Redesigning a minibinder against HspQ

The starting design was a 69-residue minibinder, modelled with its N-terminal loop along a strand of the bacterial heat shock protein HspQ and its first helix across the neighboring surface.

The target sequence: MASSNNAKFSIGETVKHRHFDFRGVIYDVDFEFNNSEEWYQSIPKDVRPRKDQPFYHLLAESNDVTYEAYVSEQNLLLDKSKEPVKHPLIEEIFSGKKGSNYFKISN

The starting binder: QLLLLNKSDSERFNFAQSQRFGLYILMQRELEEAGDDEEKRKEIKDKYAEKFKPLEKKMADIKQEAANQ

Co-folded model of the target and the binder:
């Protein structure tokens, strides 16, 4: 099975966390885990995500901060809300938005 | 207007938040097992509240440090 390049979500899509109240826009995709072992081991053992899935870099917002998050595919759902994500770097990376999807014109 | 964390602060915040996400999932599993047992549910919530405190404190400190810059 040649499934190593199949990512459920794409750059520019708005996603939300399956279990926790935050949302963000994808700006990069690792097709398998590509962060430090220290980060991975800090997550409680029984809930560590599988390393052999996509992990997404997100321009994320909470109620009072915007930051860059790193979240496994198994923990994300599409966010069909039309509300814009309020991360200031969105305007640096993307040129526009249609529905819940952000676009680059020259990319 | 939301506070923007720089790259370094984002990494520290993401590190703590990812641990918090894991604890939340564990708490929800325990609550599912407890069902409608109100006394057990309270014990679970109190236990996890103590585990969330240091992570939430760390996240709040990062925000304060960023706001002071």
């Amino acid at each position: 099975m040649a499934s190593s390049n199949n990512a459920k979500f794409s750059i520019g899509e708005t996603v939300k966390h399956r279990h926790f109240d935050f949302r963000g826009v994808i700006y990069d995709v690792d097709f398998e885990f590509n962060n430090s072992e220290e980060w991975y081991q800090s997550i409680p053992k029984d809930v560590r995500p599988r390393k052999d899935q996509p992990f997404y870099h997100l321009l994320a917002e909470s109620n009072d901060v915007t930051y860059e998050a790193y979240v496994s595919e198994q923990n994300l759902l599409l966010d069909k809300s039309k509300e814009p994500v309020k991360h200031p770097l969105i305007e640096e990376i993307f040129s526009g938005k249609k529905g819940s999807n952000y676009f680059k014109i020259s990319n | 207007q939301l506070l923007l964390l720089n790259k370094s602060d984002s990494e520290r915040f993401n590190f703590a938040q990812s641990q918090r996400f894991g604890l939340y999932i564990l708490m929800q599993r325990e609550l599912e097992e407890a069902g409608d047992d109100e006394e057990k549910r309270k014990e679970i919530k109190d236990k996890y509240a103590e585990k969330f405190k240091p992570l939430e404190k760390k996240m709040a400190d990062i925000k304060q440090e960023a706001a002071n810059q």

Binder Leu3 and Leu5 made backbone hydrogen bonds with target Thr66. The first helix ran from target Tyr67, past Trp39 and Phe20, to Pro44 and Val47, while Lys63 in the second helix paired with target Asp64. All structures and effects on binding described here were computed, not measured. Each variant was compared with its parent, the best design up to that point.

The first replacement was G22V, at a glycine in the first helix that grazed target Pro44 and Val47. It was computed to be strongly unfavorable. No reliable binding arrangement emerged, perhaps because the helix passed too close to the target to admit a branched side chain.

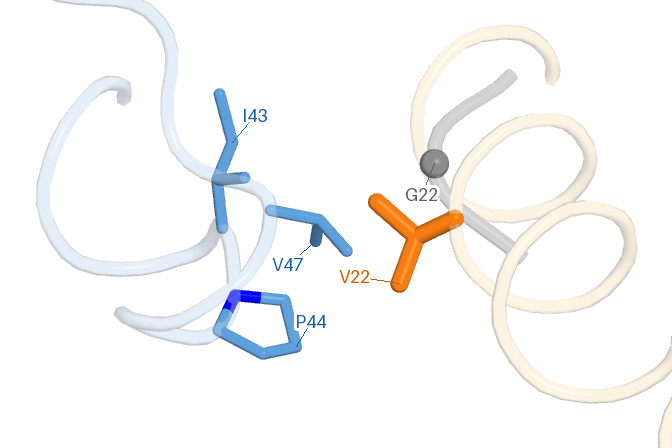
G22V near target Ile43, Pro44 and Val47, with the old side chain gray, the new one orange and target residues blue. Each close-up shows one of several predicted models, with close polar atoms joined by dashes; the text counts only contacts that most of the models share.

Q17H replaced a helix glutamine that only brushed target Tyr67. This variant was expected to be a much weaker binder, and its placement was uncertain. So light a contact hardly explained the loss, though a rigid ring may have fitted poorly.

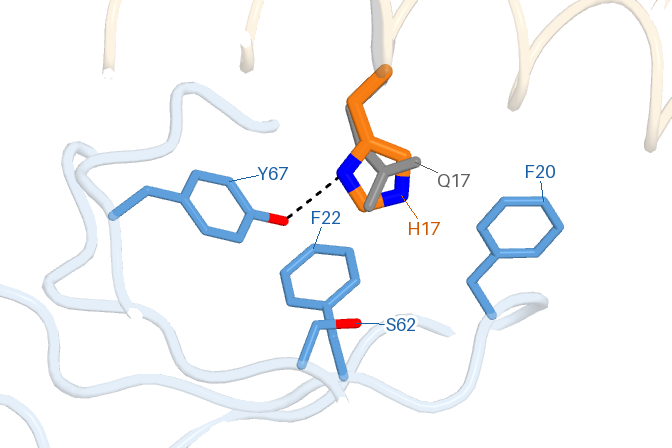
Q17H with target Phe20, Phe22, Ser62 and Tyr67.

L4I and N14V came together. Binder Leu4, in the loop, rested on target Pro88, while Asn14, in the helix, touched target Tyr67 and Ala69 and hydrogen-bonded to the Tyr70 backbone. The pair was computed to be very unfavorable. The complex could not be modelled reliably, and the cost could not be divided between the replacements.

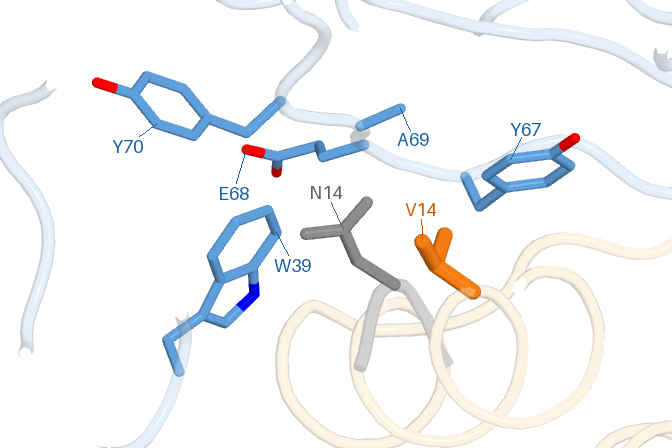
N14V with target Trp39 and Tyr67 through Tyr70.

N14I changed that same asparagine alone, with its bond to the target's Tyr70 backbone. A far weaker binder was expected, again without a dependable arrangement. Neither isoleucine nor valine has a side chain that can hydrogen-bond, so both may have left a target backbone group without a partner.

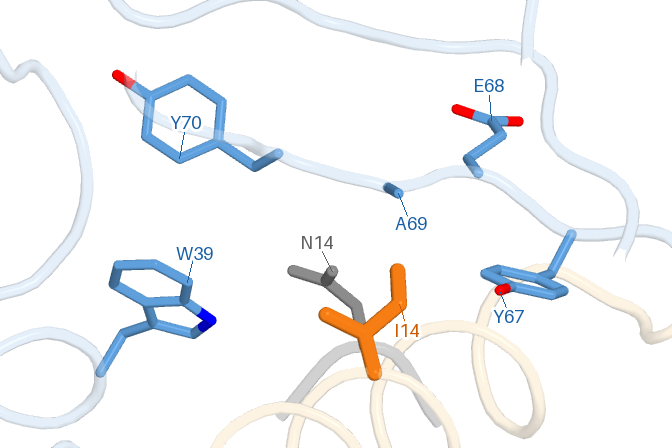
N14I beside target Tyr67, Ala69 and Tyr70.

Q17V returned to the glutamine at the edge of target Tyr67. The replacement was computed to be unfavorable, though less so than histidine. Valine still skimmed Tyr67, so the contacts offered little explanation. Both results suggested a preference for glutamine's flexible, polar reach.

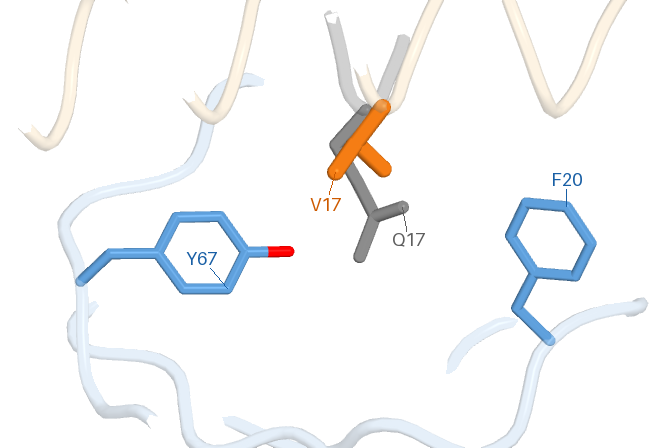
Q17V with target Phe20 and Tyr67.

L4Y replaced the loop leucine that lay against target Pro88. This variant was expected to be a stronger binder, and it became the parent. Tyrosine kept Pro88 and also reached target His87, although binder Leu3 lost a hydrogen bond to Thr66. Aromatic rings stack well against proline and histidine, and the broader contact probably accounted for the gain.

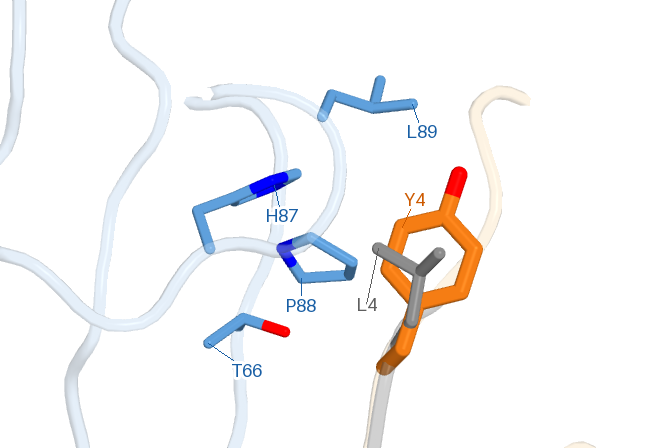
L4Y with target Thr66, His87, Pro88 and Leu89.

F15M and F21M exchanged two phenylalanines in the helix. Phe15 touched target Glu38, Trp39 and Ser42, and Phe21 touched target His17 and Phe20. Predicted binding was essentially unchanged, and the parent stayed. Each methionine kept the same partners, while binder Gln17 gained a hydrogen bond to target Ser62. Neither site appeared to demand an aromatic ring.

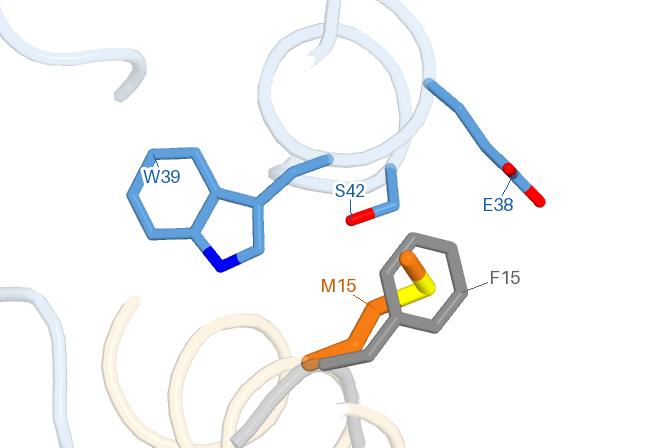
F15M with target Glu38, Trp39 and Ser42.

L2F and L5Y both altered the loop. Leu2 contacted target Glu61, Asp64, Thr66 and Lys86, while Leu5 lay against target Val65 and Tyr67 and bonded to the Thr66 backbone. Together they were computed to be unfavorable and were dropped. The rings kept those contacts and Phe2 added Val65, but binder Leu3 lost Val65 and Gln17 lost a hydrogen bond to target Asn63. The extra bulk may have shifted the loop, though either replacement could have been responsible.

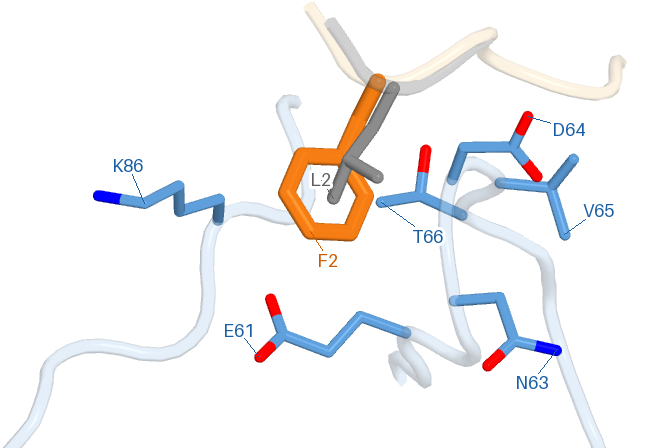
L2F with target Glu61, Asp64, Val65, Thr66 and Lys86.

The next variant combined F21L, at the ring beside target His17 and Phe20, with L23F, at a helix leucine touching target Pro44. It was expected to bind about as well as the parent, which was retained. Leu21 added target His19 and Phe23 stayed on Pro44, while binder Leu2 lost target Glu61 and Lys86. Gains and losses may have cancelled.

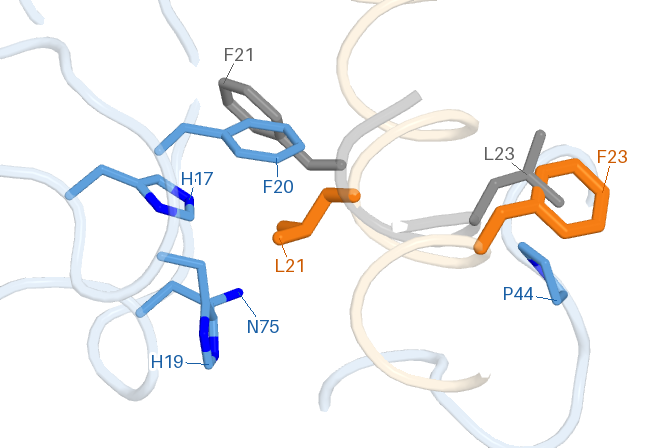
F21L and L23F with target His17, His19, Phe20 and Pro44.

L2V shortened the leucine lying among target Glu61, Asp64, Thr66 and Lys86, and L26R replaced a helix leucine that met target Val47. The expectation was a weaker binder, so neither was kept. Val2 touched only Asp64 through Thr66. Arg26 left Val47 for Pro44 and a salt bridge with target Asp46, and binder Lys63 lost its bridge to Asp64. The new charge pairing, probably exposed to water, apparently did not offset the losses.

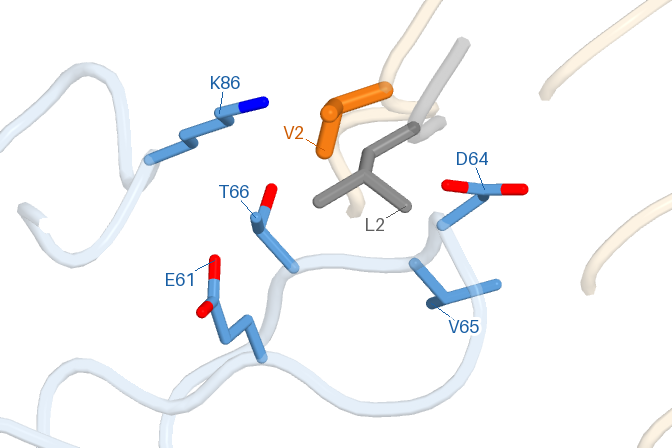
L2V with target Glu61, Asp64, Val65, Thr66 and Lys86.

L2S and L26Q revisited those leucines, one beside target Asp64 and Thr66, the other on Val47. Their combined effect was computed to be neutral, leaving the parent in place. Ser2 touched only target Val65, whereas Gln26 kept Val47, added Pro44 and hydrogen-bonded to Asp46. Binder Lys63 again lost its salt bridge, so that loss alone was unlikely to explain the previous result. Glutamine may have compensated for the smaller serine.

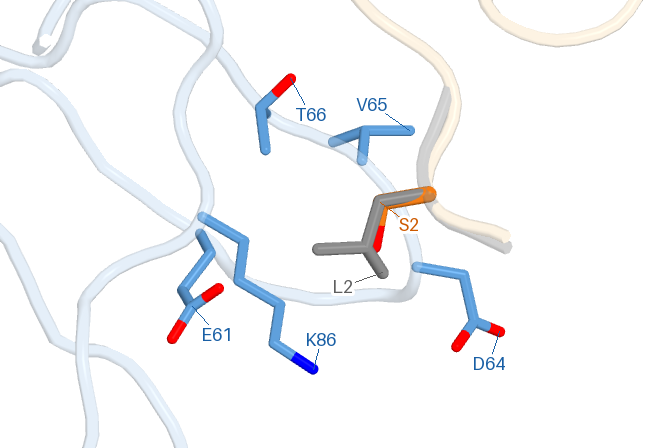
L2S with target Glu61, Asp64, Val65, Thr66 and Lys86.

L2K and F15K introduced positive charges where Leu2 had touched target Glu61 and Asp64, and Phe15 had touched Glu38, Trp39 and Ser42. Little change in binding was predicted, and the pair was not adopted. Lys2 formed a salt bridge with Glu61, and Lys15 formed one with Glu38 while keeping Trp39 but losing Ser42. These bridges may only have repaid the cost of drawing charges out of water.

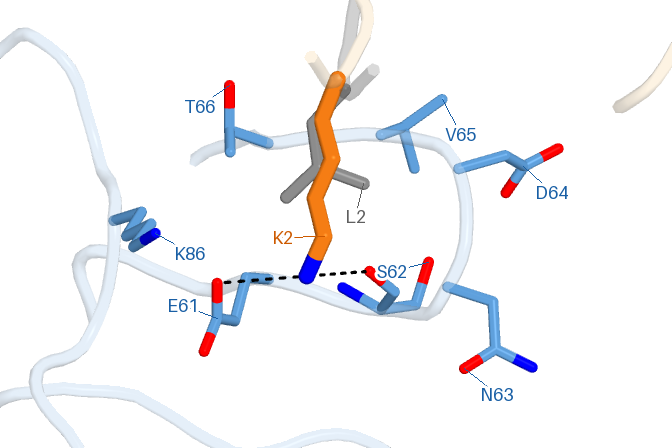
L2K with target Glu61 through Thr66, and Lys86.

F15M then reappeared with F21H, replacing the rings by target Trp39 and by target His17 and Phe20, respectively. This combination was computed to be favorable and became the parent. Met15 preserved the old contacts, while His21 kept its neighbors and added a hydrogen bond to target His19. Binder Leu3 also regained its lost bond to Thr66. The earlier double-methionine variant differed only at position 21, which pointed to histidine, probably because its ring could both pack and hydrogen-bond.

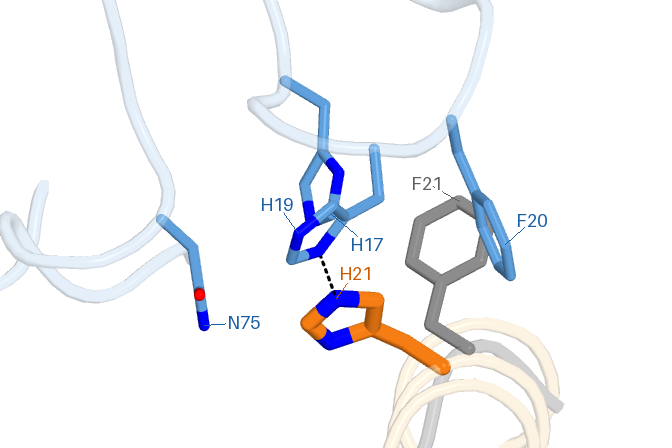
F21H with target His17, His19, Phe20 and Asn75.

R20K and I25L were conservative replacements in the helix, where Arg20 leaned on target Phe20 and Ile25 on target Val47. A stronger binder was expected, and both were carried forward. Each new residue kept the same partner, while binder Gln17 shifted from Phe20 to target Tyr67. The contacts did not clearly explain the gain. Leucine suits a helix better than isoleucine, but neither replacement was tested alone.

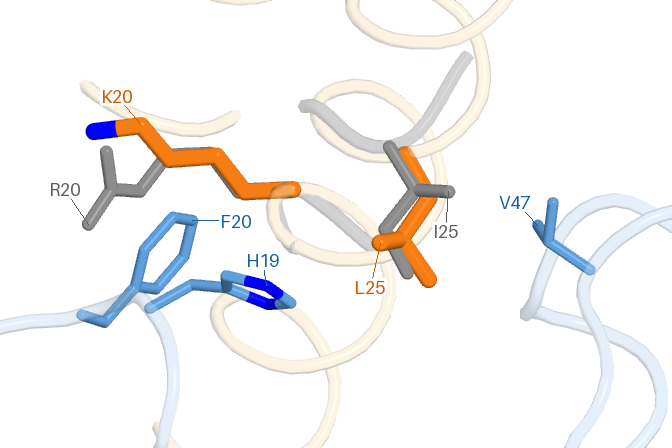
I25L and R20K with target His19, Phe20 and Val47.

S10G removed a helix side chain that touched target Tyr67 and Glu68 and hydrogen-bonded to the Glu68 backbone. The computed effect was negligible, and serine was retained. Glycine made only faint contact with those residues, suggesting that the serine's bond contributed little.

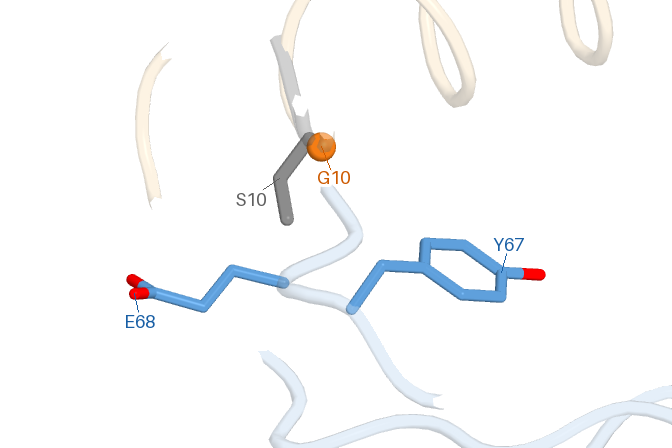
S10G with target Tyr67 and Glu68.

F13R replaced the helix phenylalanine seated against target Val65 and Tyr67. It was computed to be strongly unfavorable and was discarded. Arginine reached the same residues, but binder Leu3 lost a hydrogen bond to Thr66. Placing a charge against this largely nonpolar patch was the likely cost.

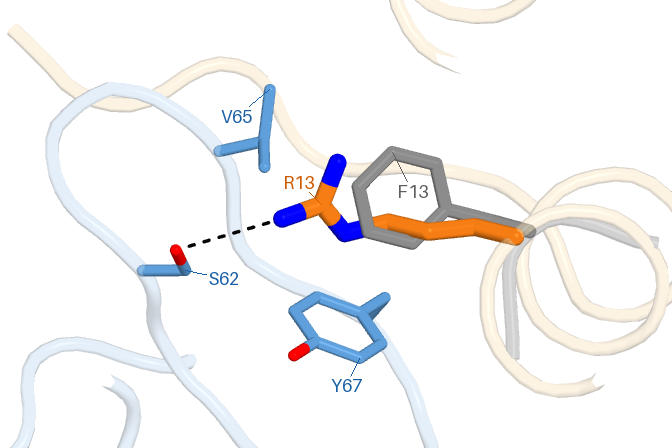
F13R with target Ser62, Val65 and Tyr67.

The best design overall carried L4Y, F15M, R20K, F21H and I25L. It had a confidently modelled interface and was expected to be a much stronger binder than the start.

Its sequence: QLLYLNKSDSERFNMAQSQKHGLYLLMQRELEEAGDDEEKRKEIKDKYAEKFKPLEKKMADIKQEAANQ

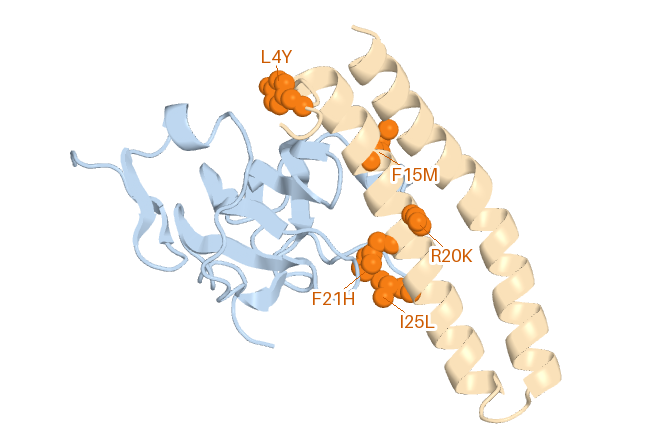
The final complex, with the target pale blue, the binder pale orange and side chains differing from the start as orange spheres.

For HspQ, the predictions favored a binder loop whose backbone paired with target Asp64 and Thr66, with tyrosine at position 4 covering target His87 and Pro88. Along the helix, they favored nonpolar Phe13 against target Val65 and Tyr67, Asn14 bonding to the target's Tyr70 backbone, flexible Gln17, tiny Gly22, and His21 as a hydrogen-bonding partner for target His19. Lys20 and Leu25, facing target Phe20 and Val47, were favored as a pair, while binder positions 10 and 15 appeared tolerant.

The predictions argued against charge at binder position 13, branched nonpolar side chains at 14, histidine or valine at 17, valine at 22, and aromatic rings at both 2 and 5. Variants adding salt bridges to the target's acidic residues brought no predicted gain.